# Reading a Helical Interface: Greasy Contacts, Paired Charges and One Aromatic Ring

The most distinctive residue at this site was a glutamate on a target helix. The starting binder placed a lysine against it, which suited its charge, but also an aspartate nearby, which did not. Around that glutamate lay a greasy groove, a second glutamate and a loop carrying two prolines. The target was a prophage protein from Gammaproteobacteria, and the binder was a 67-residue helical miniprotein.

Every structure and every outcome below was computed; nothing was measured in a laboratory.

Target: MSKSNLIAFRLPAELQALFNDAVSNSGSDKTAWIVSAIKEKLNRPDSNPDARMLSLVERLESSVASLIAGKADIPPYTYNESAVVSVVNLVLSEGIDNGRIIAERINEAGYQTKGGKAWDKDIYSAWKRHKDISNKLSF

Starting binder: QALSAALAARGGNFSRQEKNYIDYLHSIVSKYLNDEKQGRKKMKKKIKKRLKKILKKLKIIKKAIKQ

Here is the predicted structure of the unmutated complex.
Amino acid sequence: MSKSNLIAFRLPAELQALFNDAVSNSGSDKTAWIVSAIKEKLNRPDSNPDARMLSLVERLESSVASLIAGKADIPPYTYNESAVVSVVNLVLSEGIDNGRIIAERINEAGYQTKGGKAWDKDIYSAWKRHKDISNKLSF
Amino acid sequence: QALSAALAARGGNFSRQEKNYIDYLHSIVSKYLNDEKQGRKKMKKKIKKRLKKILKKLKIIKKAIKQ
């Protein structure tokens, strides 16, 4: 048994009315509503680090087994711009704008660079500066 | 062992795409294990064990390719 932790933050003014309406319509109080939202975010498969890691490990095990059996199902096209953009936008929506972490998340999702390599922060940095790409990033 | 027998049954020839994919998988697994070793990433004990097993297999496969 551990003591509960007190967390404080300022709610941005533009969210105040929306938040109050959401709490009122839910039948919950503010604290319960926030705790529920935190639980929901923690349990999303894409936001849960443990779930992402398990998924990666399972894919790696399956890929190695297929290679050993001579039945490797190597994706014929591993660079997928729209999929990479989607992963990047998801990570940015989580409030994470760190190139190393973003590259790690793209690799965890199983996507390669155009050259068939793992992503790193330098590749991500160059990739995002292309005008066709930057126009598609939401955050 | 079982891995050596499976590789023998497969035949030793790996395509260029397979070799590139093996290198990619090795780089991903090595990165995660190194980050955990250096304290940059926490991982559950059973996950770490599974990644180490994957790394062992990849090293054996790469050695078989390289001769």

The glutamate was target Glu104, faced by binder Lys41 and Asp35. Binder Tyr32 lay between target Met53, Leu56, Glu104 and Glu108, while binder helix 3 covered target Val57, Leu60 and Val64. Each design below edited the running best, which at first was the starting binder.

## Design 1: Ile28→Val

Ile28, on binder helix 2, packed against target Leu56, Asn107 and Ala118. The edit removed one carbon and kept the side chain greasy.

If Ile28 was made Val, binding to the target was predicted to stay put, so the running best was kept. Val28 touched target Leu60 instead, and binder Tyr32 gained a hydrogen bond to the backbone of Glu104. The likely reason is that so small a change in size left the greasy character intact.

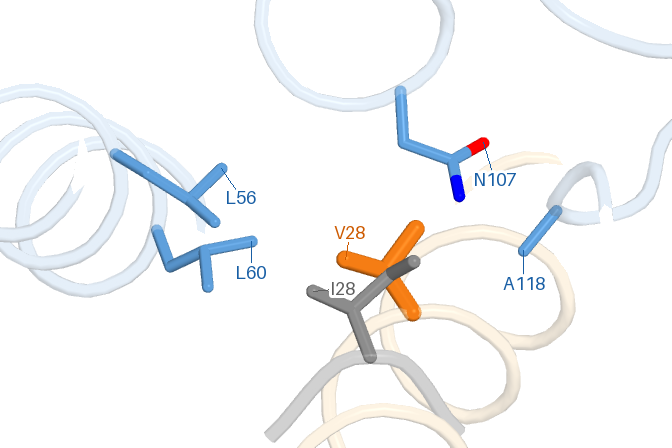
Ile28→Val, with the old side chain in gray, the new one in orange and target Leu56, Leu60, Asn107 and Ala118 in blue. Dashes in these pictures mark polar contacts in a single prediction; some don't hold up in repeat predictions, and the text doesn't count them.

## Design 2: Ala6→Ser, Phe14→Leu, Leu25→Asn

Ala6 and Phe14 made only marginal contact with target Ile68 and Leu67. Leu25, on helix 2, packed against target Ser63, a polar residue.

Predicted binding strength for this variant seemed level with the running best, which stayed as it was. Ser6 and Leu14 made no steady contact. Asn25 packed on target Leu60, and Tyr24 gained a hydrogen bond to the backbone of Tyr111, but Glu18 lost its contact with Leu67. Gains and losses may have offset each other, though the three edits cannot be separated.

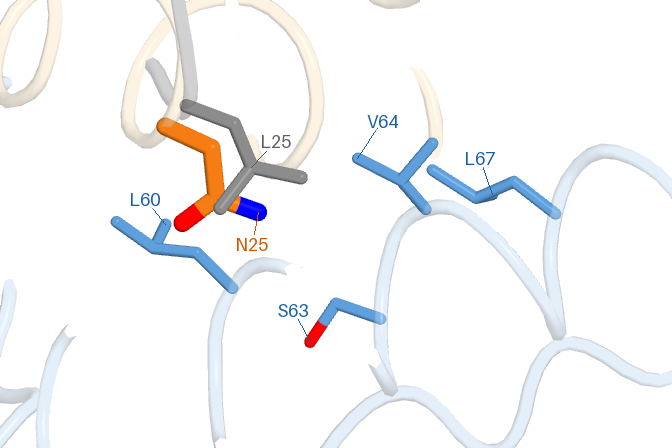
Leu25→Asn, with target Leu60, Ser63, Val64 and Leu67.

## Design 3: Tyr21→Gln, Tyr32→Phe, Lys41→Arg

Tyr21 hydrogen-bonded to target Ser63 and packed on it and Ile74. Tyr32 packed on Met53, Leu56, Glu104 and Glu108, with a hydrogen bond to Glu108. Lys41, in the loop between helices 2 and 3, formed a salt bridge with Glu104.

Once these edits were made, the binder was predicted to grip the target more tightly than the running best did, and all three were carried forward. Gln21 moved to target Leu67. Phe32 gave up the hydrogen bond but added contact with Asn107, and Arg41 paired with both Glu104 and Glu108. The second charge pair probably helped, but the design does not show which edit mattered most.

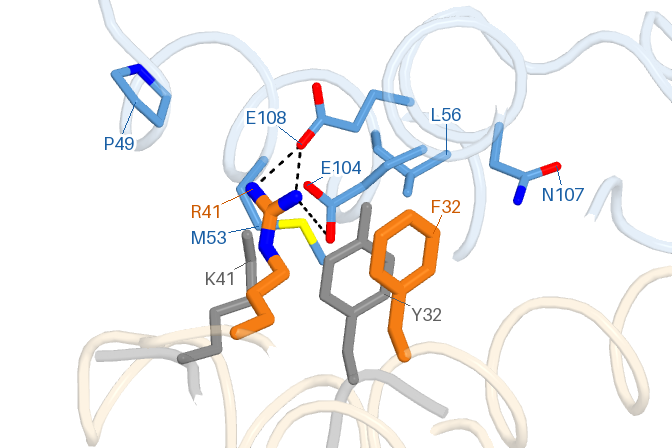
Tyr32→Phe and Lys41→Arg, with target Pro49, Met53, Leu56, Glu104, Asn107 and Glu108.

## Design 4: Phe32→Gln, Arg41→Gln, Lys44→Arg

These edits fell on the groove and its charged rim. Phe32 touched five target residues, from Met53 to Glu108; Arg41 bridged Glu104 and Glu108; and Lys44 formed a salt bridge with Asp50.

The predicted outcome of this set was a strongly destabilized complex with the target, and the running best was kept. Gln32 held only Leu56, Gln41 made slight contact with Met53, and Arg44 hardly met Asp50. Losing an aromatic ring and a positive charge together plausibly explains the large drop, without dividing the blame.

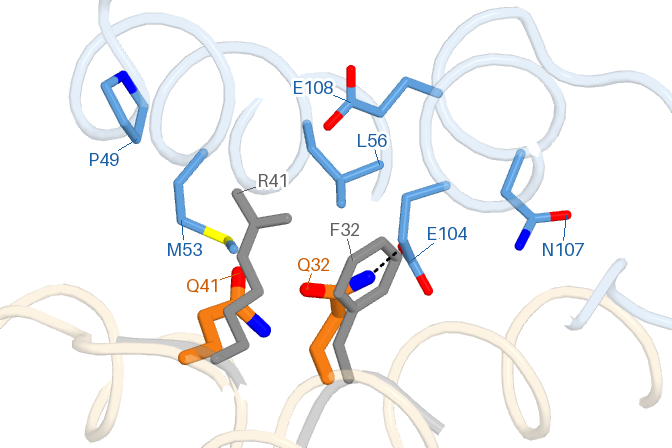
Phe32→Gln and Arg41→Gln, with target Pro49, Met53, Leu56, Glu104, Asn107 and Glu108.

## Design 5: Leu25→Gln

Position 25 came up again, this time alone. In the running best, Leu25 packed on target Ser63 and Tyr77, both of which carry hydroxyl groups.

If Leu25 was made Gln, binding to the target was predicted to go up, and the edit was carried forward. Gln25 hydrogen-bonded to Ser63 and packed on Leu60. Here the gain belonged to one edit: an amide probably suited Ser63 better than a purely greasy side chain, which could not hydrogen-bond.

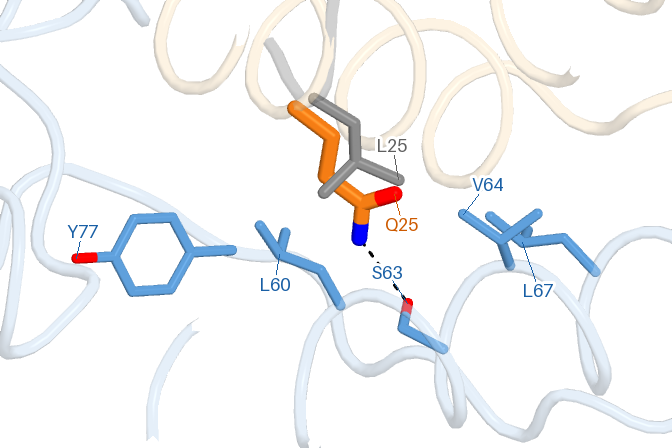
Leu25→Gln, with target Leu60, Ser63, Val64, Leu67 and Tyr77.

## Design 6: Leu3→Phe

Leu3, near the start of binder helix 1, packed on target Ile68. The edit exchanged one greasy side chain for a larger, aromatic one.

Binding strength for the Phe3 variant seemed level with the running best in the prediction, and Leu3 stayed. Phe3 still packed on Ile68, joined there by Ala6, Arg10 and Phe14. Contacts with Gly70 and Pro76 were lost, as was that of Leu58 with Val64. The extra greasy contact was probably offset by these losses.

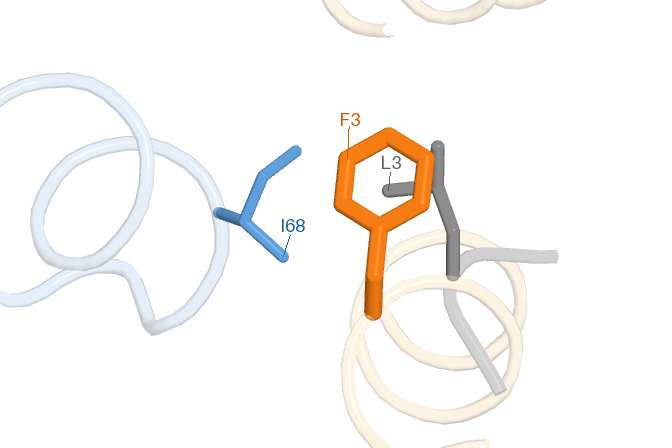
Leu3→Phe, with target Ile68.

## Design 7: Gln25→Asn, Ser27→Gln, Ile61→Met

Gln25 held Leu60 and Ser63. Ser27 hydrogen-bonded to the backbone of target Ala118, and Ile61, on helix 3, packed on Ile68.

Once these edits were made, the binder was predicted to grip the target more tightly than the running best did, and all three were carried forward. Asn25 kept both contacts of Gln25. Gln27 kept the hydrogen bond to Ala118 and added packing on Lys117, while Met61 touched Val64 and Leu67 only lightly. The longer reach of Gln27 may have helped, but the edits were not tested apart.

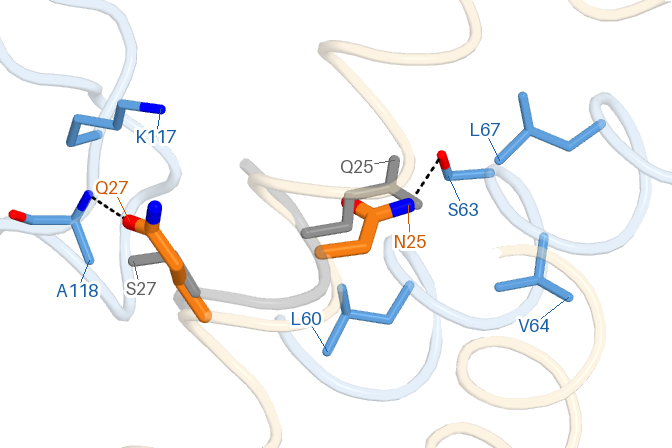
Gln25→Asn and Ser27→Gln, with target Leu60, Ser63, Val64, Leu67, Lys117 and Ala118.

## Design 8: Leu7→Asn, Phe32→Thr, Leu58→Val

Leu7 packed on target Ile68, Phe32 filled the groove by Met53, and Leu58 packed on Val64.

The predicted outcome of this set was a destabilized complex with the target, so the running best was kept. Asn7 had no steady contact, Thr32 kept only Met53, and Val58 met Val64 weakly. All three edits reduced greasy contact, which probably accounts for the result as a group.

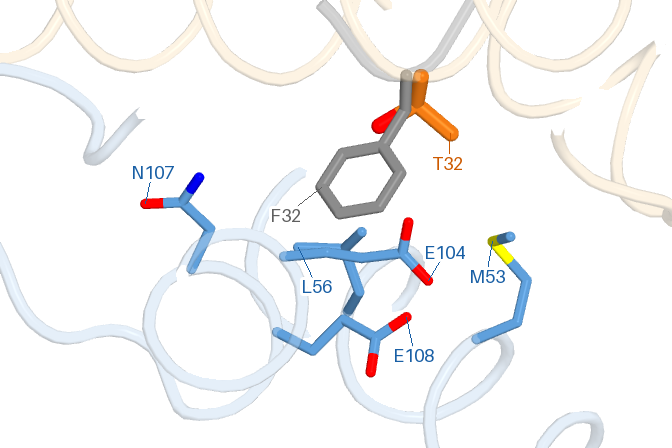
Phe32→Thr, with target Met53, Leu56, Glu104, Asn107 and Glu108.

## Design 9: Leu3→Trp, Arg10→Met, Lys44→Arg

Leu3 packed on target Ile68, Arg10 hydrogen-bonded to the backbone of Leu67, and Lys44 paired with Asp50.

If these three edits were made, binding to the target was predicted to stay put, and none was carried forward. Trp3 lost steady contact, but Met10 and Met61 both packed on Ile68. Arg44 still packed on Asp50. The greasy cover over Ile68 was thus rebuilt by other residues, a likely reason for the level result.

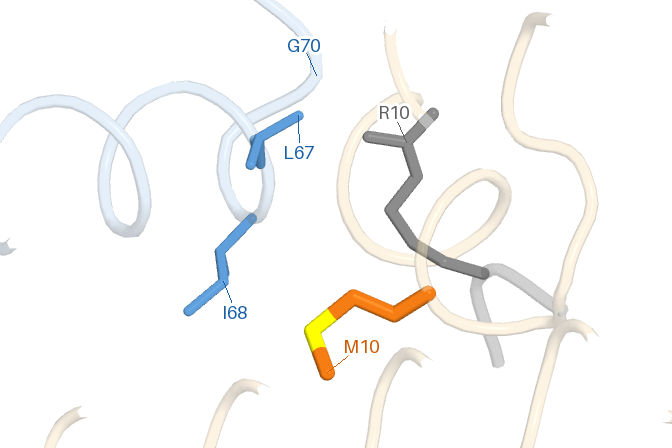
Arg10→Met, with target Leu67, Ile68 and Gly70.

## Design 10: Gln27→Gly, Arg40→Phe, Arg41→Tyr

Gln27 held Lys117 and the backbone of Ala118. Arg40 packed on target Arg100, a residue of like charge, and Arg41 bridged Glu104 and Glu108.

Predicted binding strength for this variant seemed lower than for the running best, which stayed in place. Gly27 hardly reached Ala118, Phe40 still packed on Arg100, and Tyr41 packed on Glu104 without a salt bridge. Losing the positive charge beside two glutamates was a likely cost, though Gly27 may have contributed.

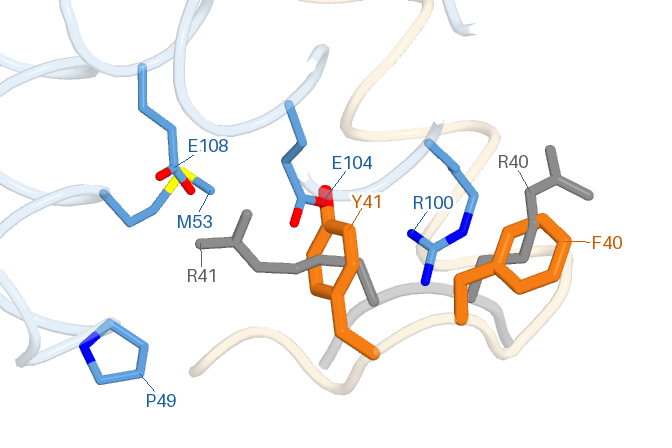
Arg41→Tyr and Arg40→Phe, with target Pro49, Met53, Arg100, Glu104 and Glu108.

## Design 11: Gln17→Arg, Arg50→His, Ile54→Thr

Gln17 packed on target Ile74 and Pro76. On helix 3, Arg50 packed on Val57 and paired with Glu61, while Ile54 packed on Leu60 and Glu61.

Once these edits were made, the binder was expected to grip the target about as tightly as the running best did, and the running best was kept. Arg17 held the same two residues, and His50 kept Val57 and a hydrogen bond to Glu61. Thr54 made only weak contacts. Most of the interface survived, which fits the small effect.

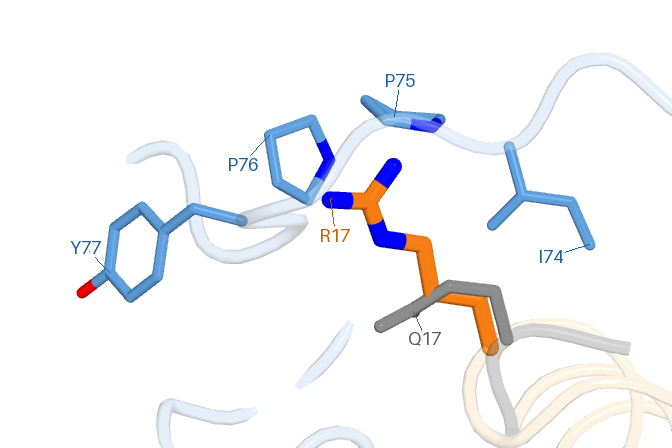
Gln17→Arg, with target Ile74, Pro75, Pro76 and Tyr77.

## Design 12: Phe32→Tyr

This edit stood alone and restored a hydroxyl to the ring at position 32. Phe32 packed on Met53, Leu56, Glu104, Asn107 and Glu108.

The predicted outcome of Phe32→Tyr was a strongly destabilized complex with the target, and Phe32 stayed. Tyr32 gained a hydrogen bond to Glu108 but lost contact with Glu104 and Asn107; Arg41, Lys44 and Ile47 each lost a packing contact too. The inference is that one hydrogen bond did not repay placing a polar group in this greasy spot.

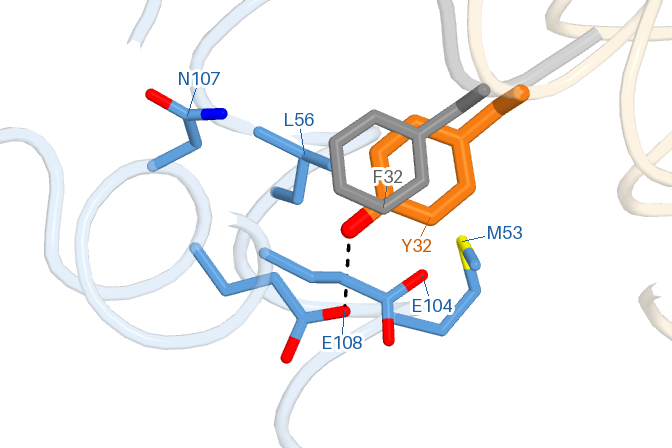
Phe32→Tyr, with target Met53, Leu56, Glu104, Asn107 and Glu108.

## Design 13: Gln27→Arg, Lys31→Leu, Leu58→Phe

Gln27 held Lys117 and Ala118, Lys31 lay loosely near Asn107 and Trp119, and Leu58 packed on Val64.

If these edits were made, binding to the target was predicted to go down, and the running best was kept. Arg27 kept only slight contact with Ala118, Leu31 remained loosely placed, and Phe58 still packed on Val64. Arg27 brought positive charge towards Lys117, a plausible but unisolated cause.

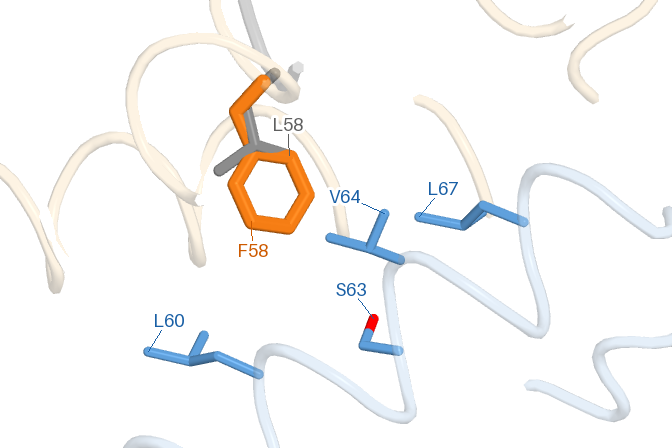
Leu58→Phe, with target Leu60, Ser63, Val64 and Leu67.

## Design 14: Arg10→Tyr, Phe32→Lys, Leu51→Tyr

Arg10 hydrogen-bonded to the backbone of Leu67, Phe32 filled the groove, and Leu51 packed on Val57.

Binding strength for this variant seemed far lower than for the running best in the prediction, and nothing was carried forward. Lys32 formed salt bridges with Glu104 and Glu108 but lost Met53, while Arg41 lost its tie to Glu108. Tyr51 gained contacts with Met53 and Leu60. New charge pairs at position 32 probably did not make up for the lost greasy ring.

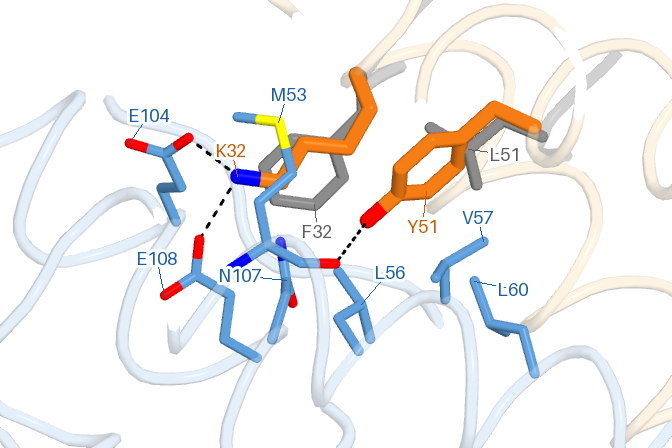
Phe32→Lys and Leu51→Tyr, with target Met53, Leu56, Val57, Leu60, Glu104, Asn107 and Glu108.

## Design 15: Ser4→Gln, Ile22→Val, Phe32→Tyr

Ser4 had no steady target contact, Ile22 packed on Leu67, and Phe32 held its five groove residues.

Once these edits were made, the binder was predicted to grip the target far more loosely than the running best did, and the running best was kept. Gln4 still touched nothing steadily, and Val22 kept Leu67. Tyr32 made the same contacts as in design 12, so its hydroxyl was the likeliest cause.

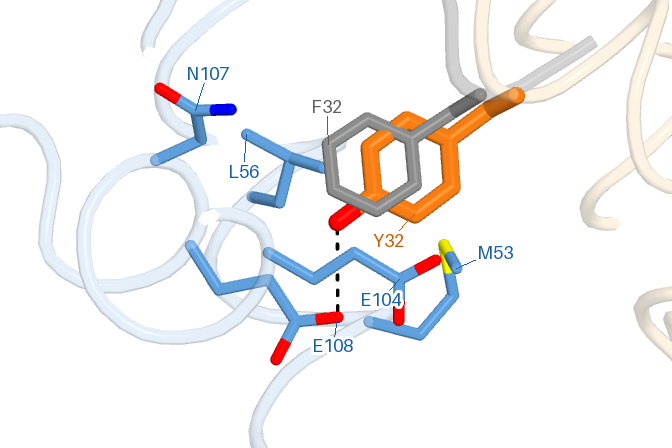
Phe32→Tyr, with target Met53, Leu56, Glu104, Asn107 and Glu108.

## Design 16: Leu3→Ile, Arg50→Ala, Leu51→Ala

Leu3 packed on Ile68, Arg50 combined packing on Val57 with a salt bridge to Glu61, and Leu51 packed on Val57.

The predicted outcome of this set was a destabilized complex with the target, and the running best was kept. Ile3 held Ile68, but Ala50 hardly met Val57 or Glu61, and Ala51 made no steady contact. The loss of bulk and charge over Val57 and Glu61 probably mattered, with neither alanine singled out.

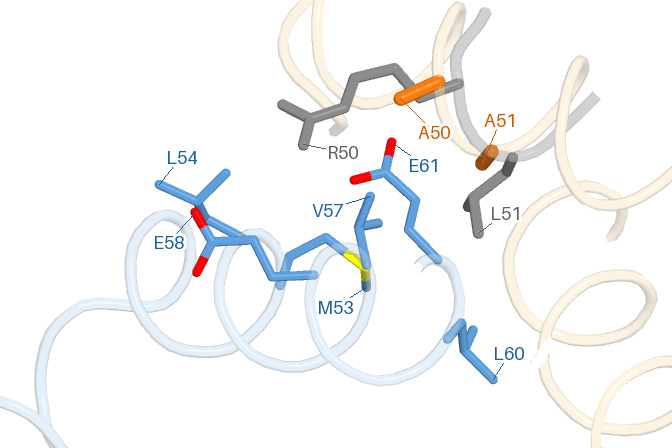
Arg50→Ala and Leu51→Ala, with target Met53, Leu54, Val57, Glu58, Leu60 and Glu61.

## Design 17: Lys44→Arg

Lys44, in the loop, packed on target Asp50 and formed a salt bridge with it. This edit, now alone, kept the positive charge.

If Lys44 was made Arg, binding to the target was predicted to stay put, and Lys44 was kept. Arg44 still packed on Asp50, although the salt bridge was no longer seen. Retaining a positive charge beside Asp50 was probably enough.

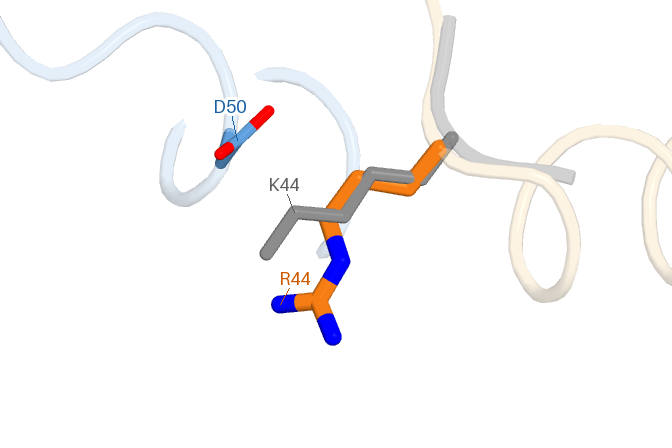
Lys44→Arg, with target Asp50.

## Design 18: Gln27→Leu, Phe32→His, Ile47→Val

Gln27 held Lys117 and Ala118, Phe32 filled the groove, and Ile47, on helix 3, packed on Met53, Leu54 and Val57.

Predicted binding strength for this variant seemed far lower than for the running best, which remained unchanged. Leu27 barely met Ala118, Val47 kept only Met53, and His32 hydrogen-bonded to Glu108 while losing Glu104 and Asn107. A polar ring again replaced a greasy one, the likeliest cause, though the other edits also shed contacts.

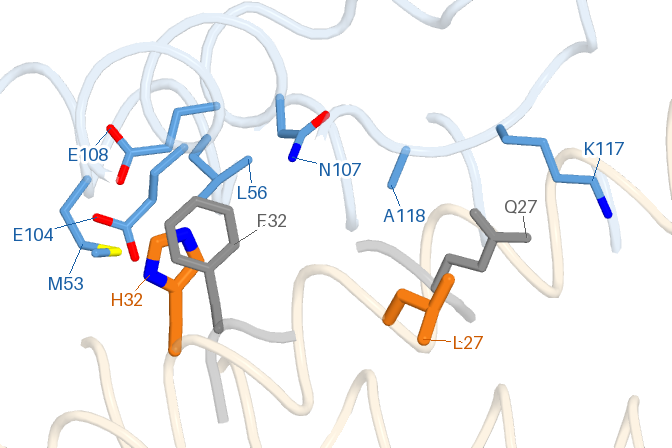
Phe32→His and Gln27→Leu, with target Met53, Leu56, Glu104, Asn107, Glu108, Lys117 and Ala118.

## The best design and what this target wants

The overall best was design 7, carrying Gln21, Asn25, Gln27, Phe32, Arg41 and Met61. It was predicted to bind far more strongly than the starting binder.

Final binder: QALSAALAARGGNFSRQEKNQIDYNHQIVSKFLNDEKQGRRKMKKKIKKRLKKILKKLKIMKKAIKQ

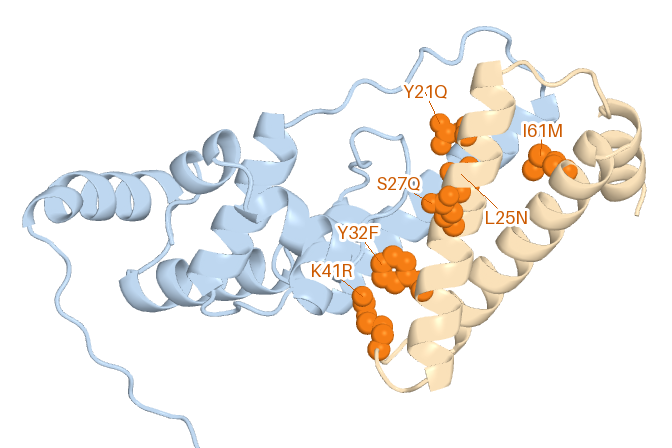
The whole final complex, with the target in pale blue, the binder in pale orange and the side chains that differ from the start as orange spheres.

The clearest preference was at binder position 32, beside target Met53, Leu56 and Asn107. The predictions favored phenylalanine: tyrosine alone was far worse, and every set bringing in glutamine, threonine, lysine or histidine also lost ground. A hydrogen bond or salt bridge to the glutamates did not rescue any of them.

Position 25 favored a polar amide facing target Ser63. Glutamine alone beat leucine, and asparagine kept the same contacts, though its own effect was never isolated.

Around the groove, the predictions favored positive charge opposite acidic residues: arginine at 41 for Glu104 and Glu108, and either lysine or arginine at 44 for Asp50. The case for Arg41 rests on grouped edits. Position 27 seemed to favor glutamine near Ala118, since sets with glycine, arginine or leucine there did worse, again with other changes present.

The greasy face of helix 3, especially Ile47, Leu51 and Leu58, was best left covering target Met53, Val57 and Val64, although no edit there was tested alone. Position 28 tolerated valine, and position 3 tolerated phenylalanine. Above all, the predictions advise against putting polar groups at position 32 or stripping positive charge from the acidic rim.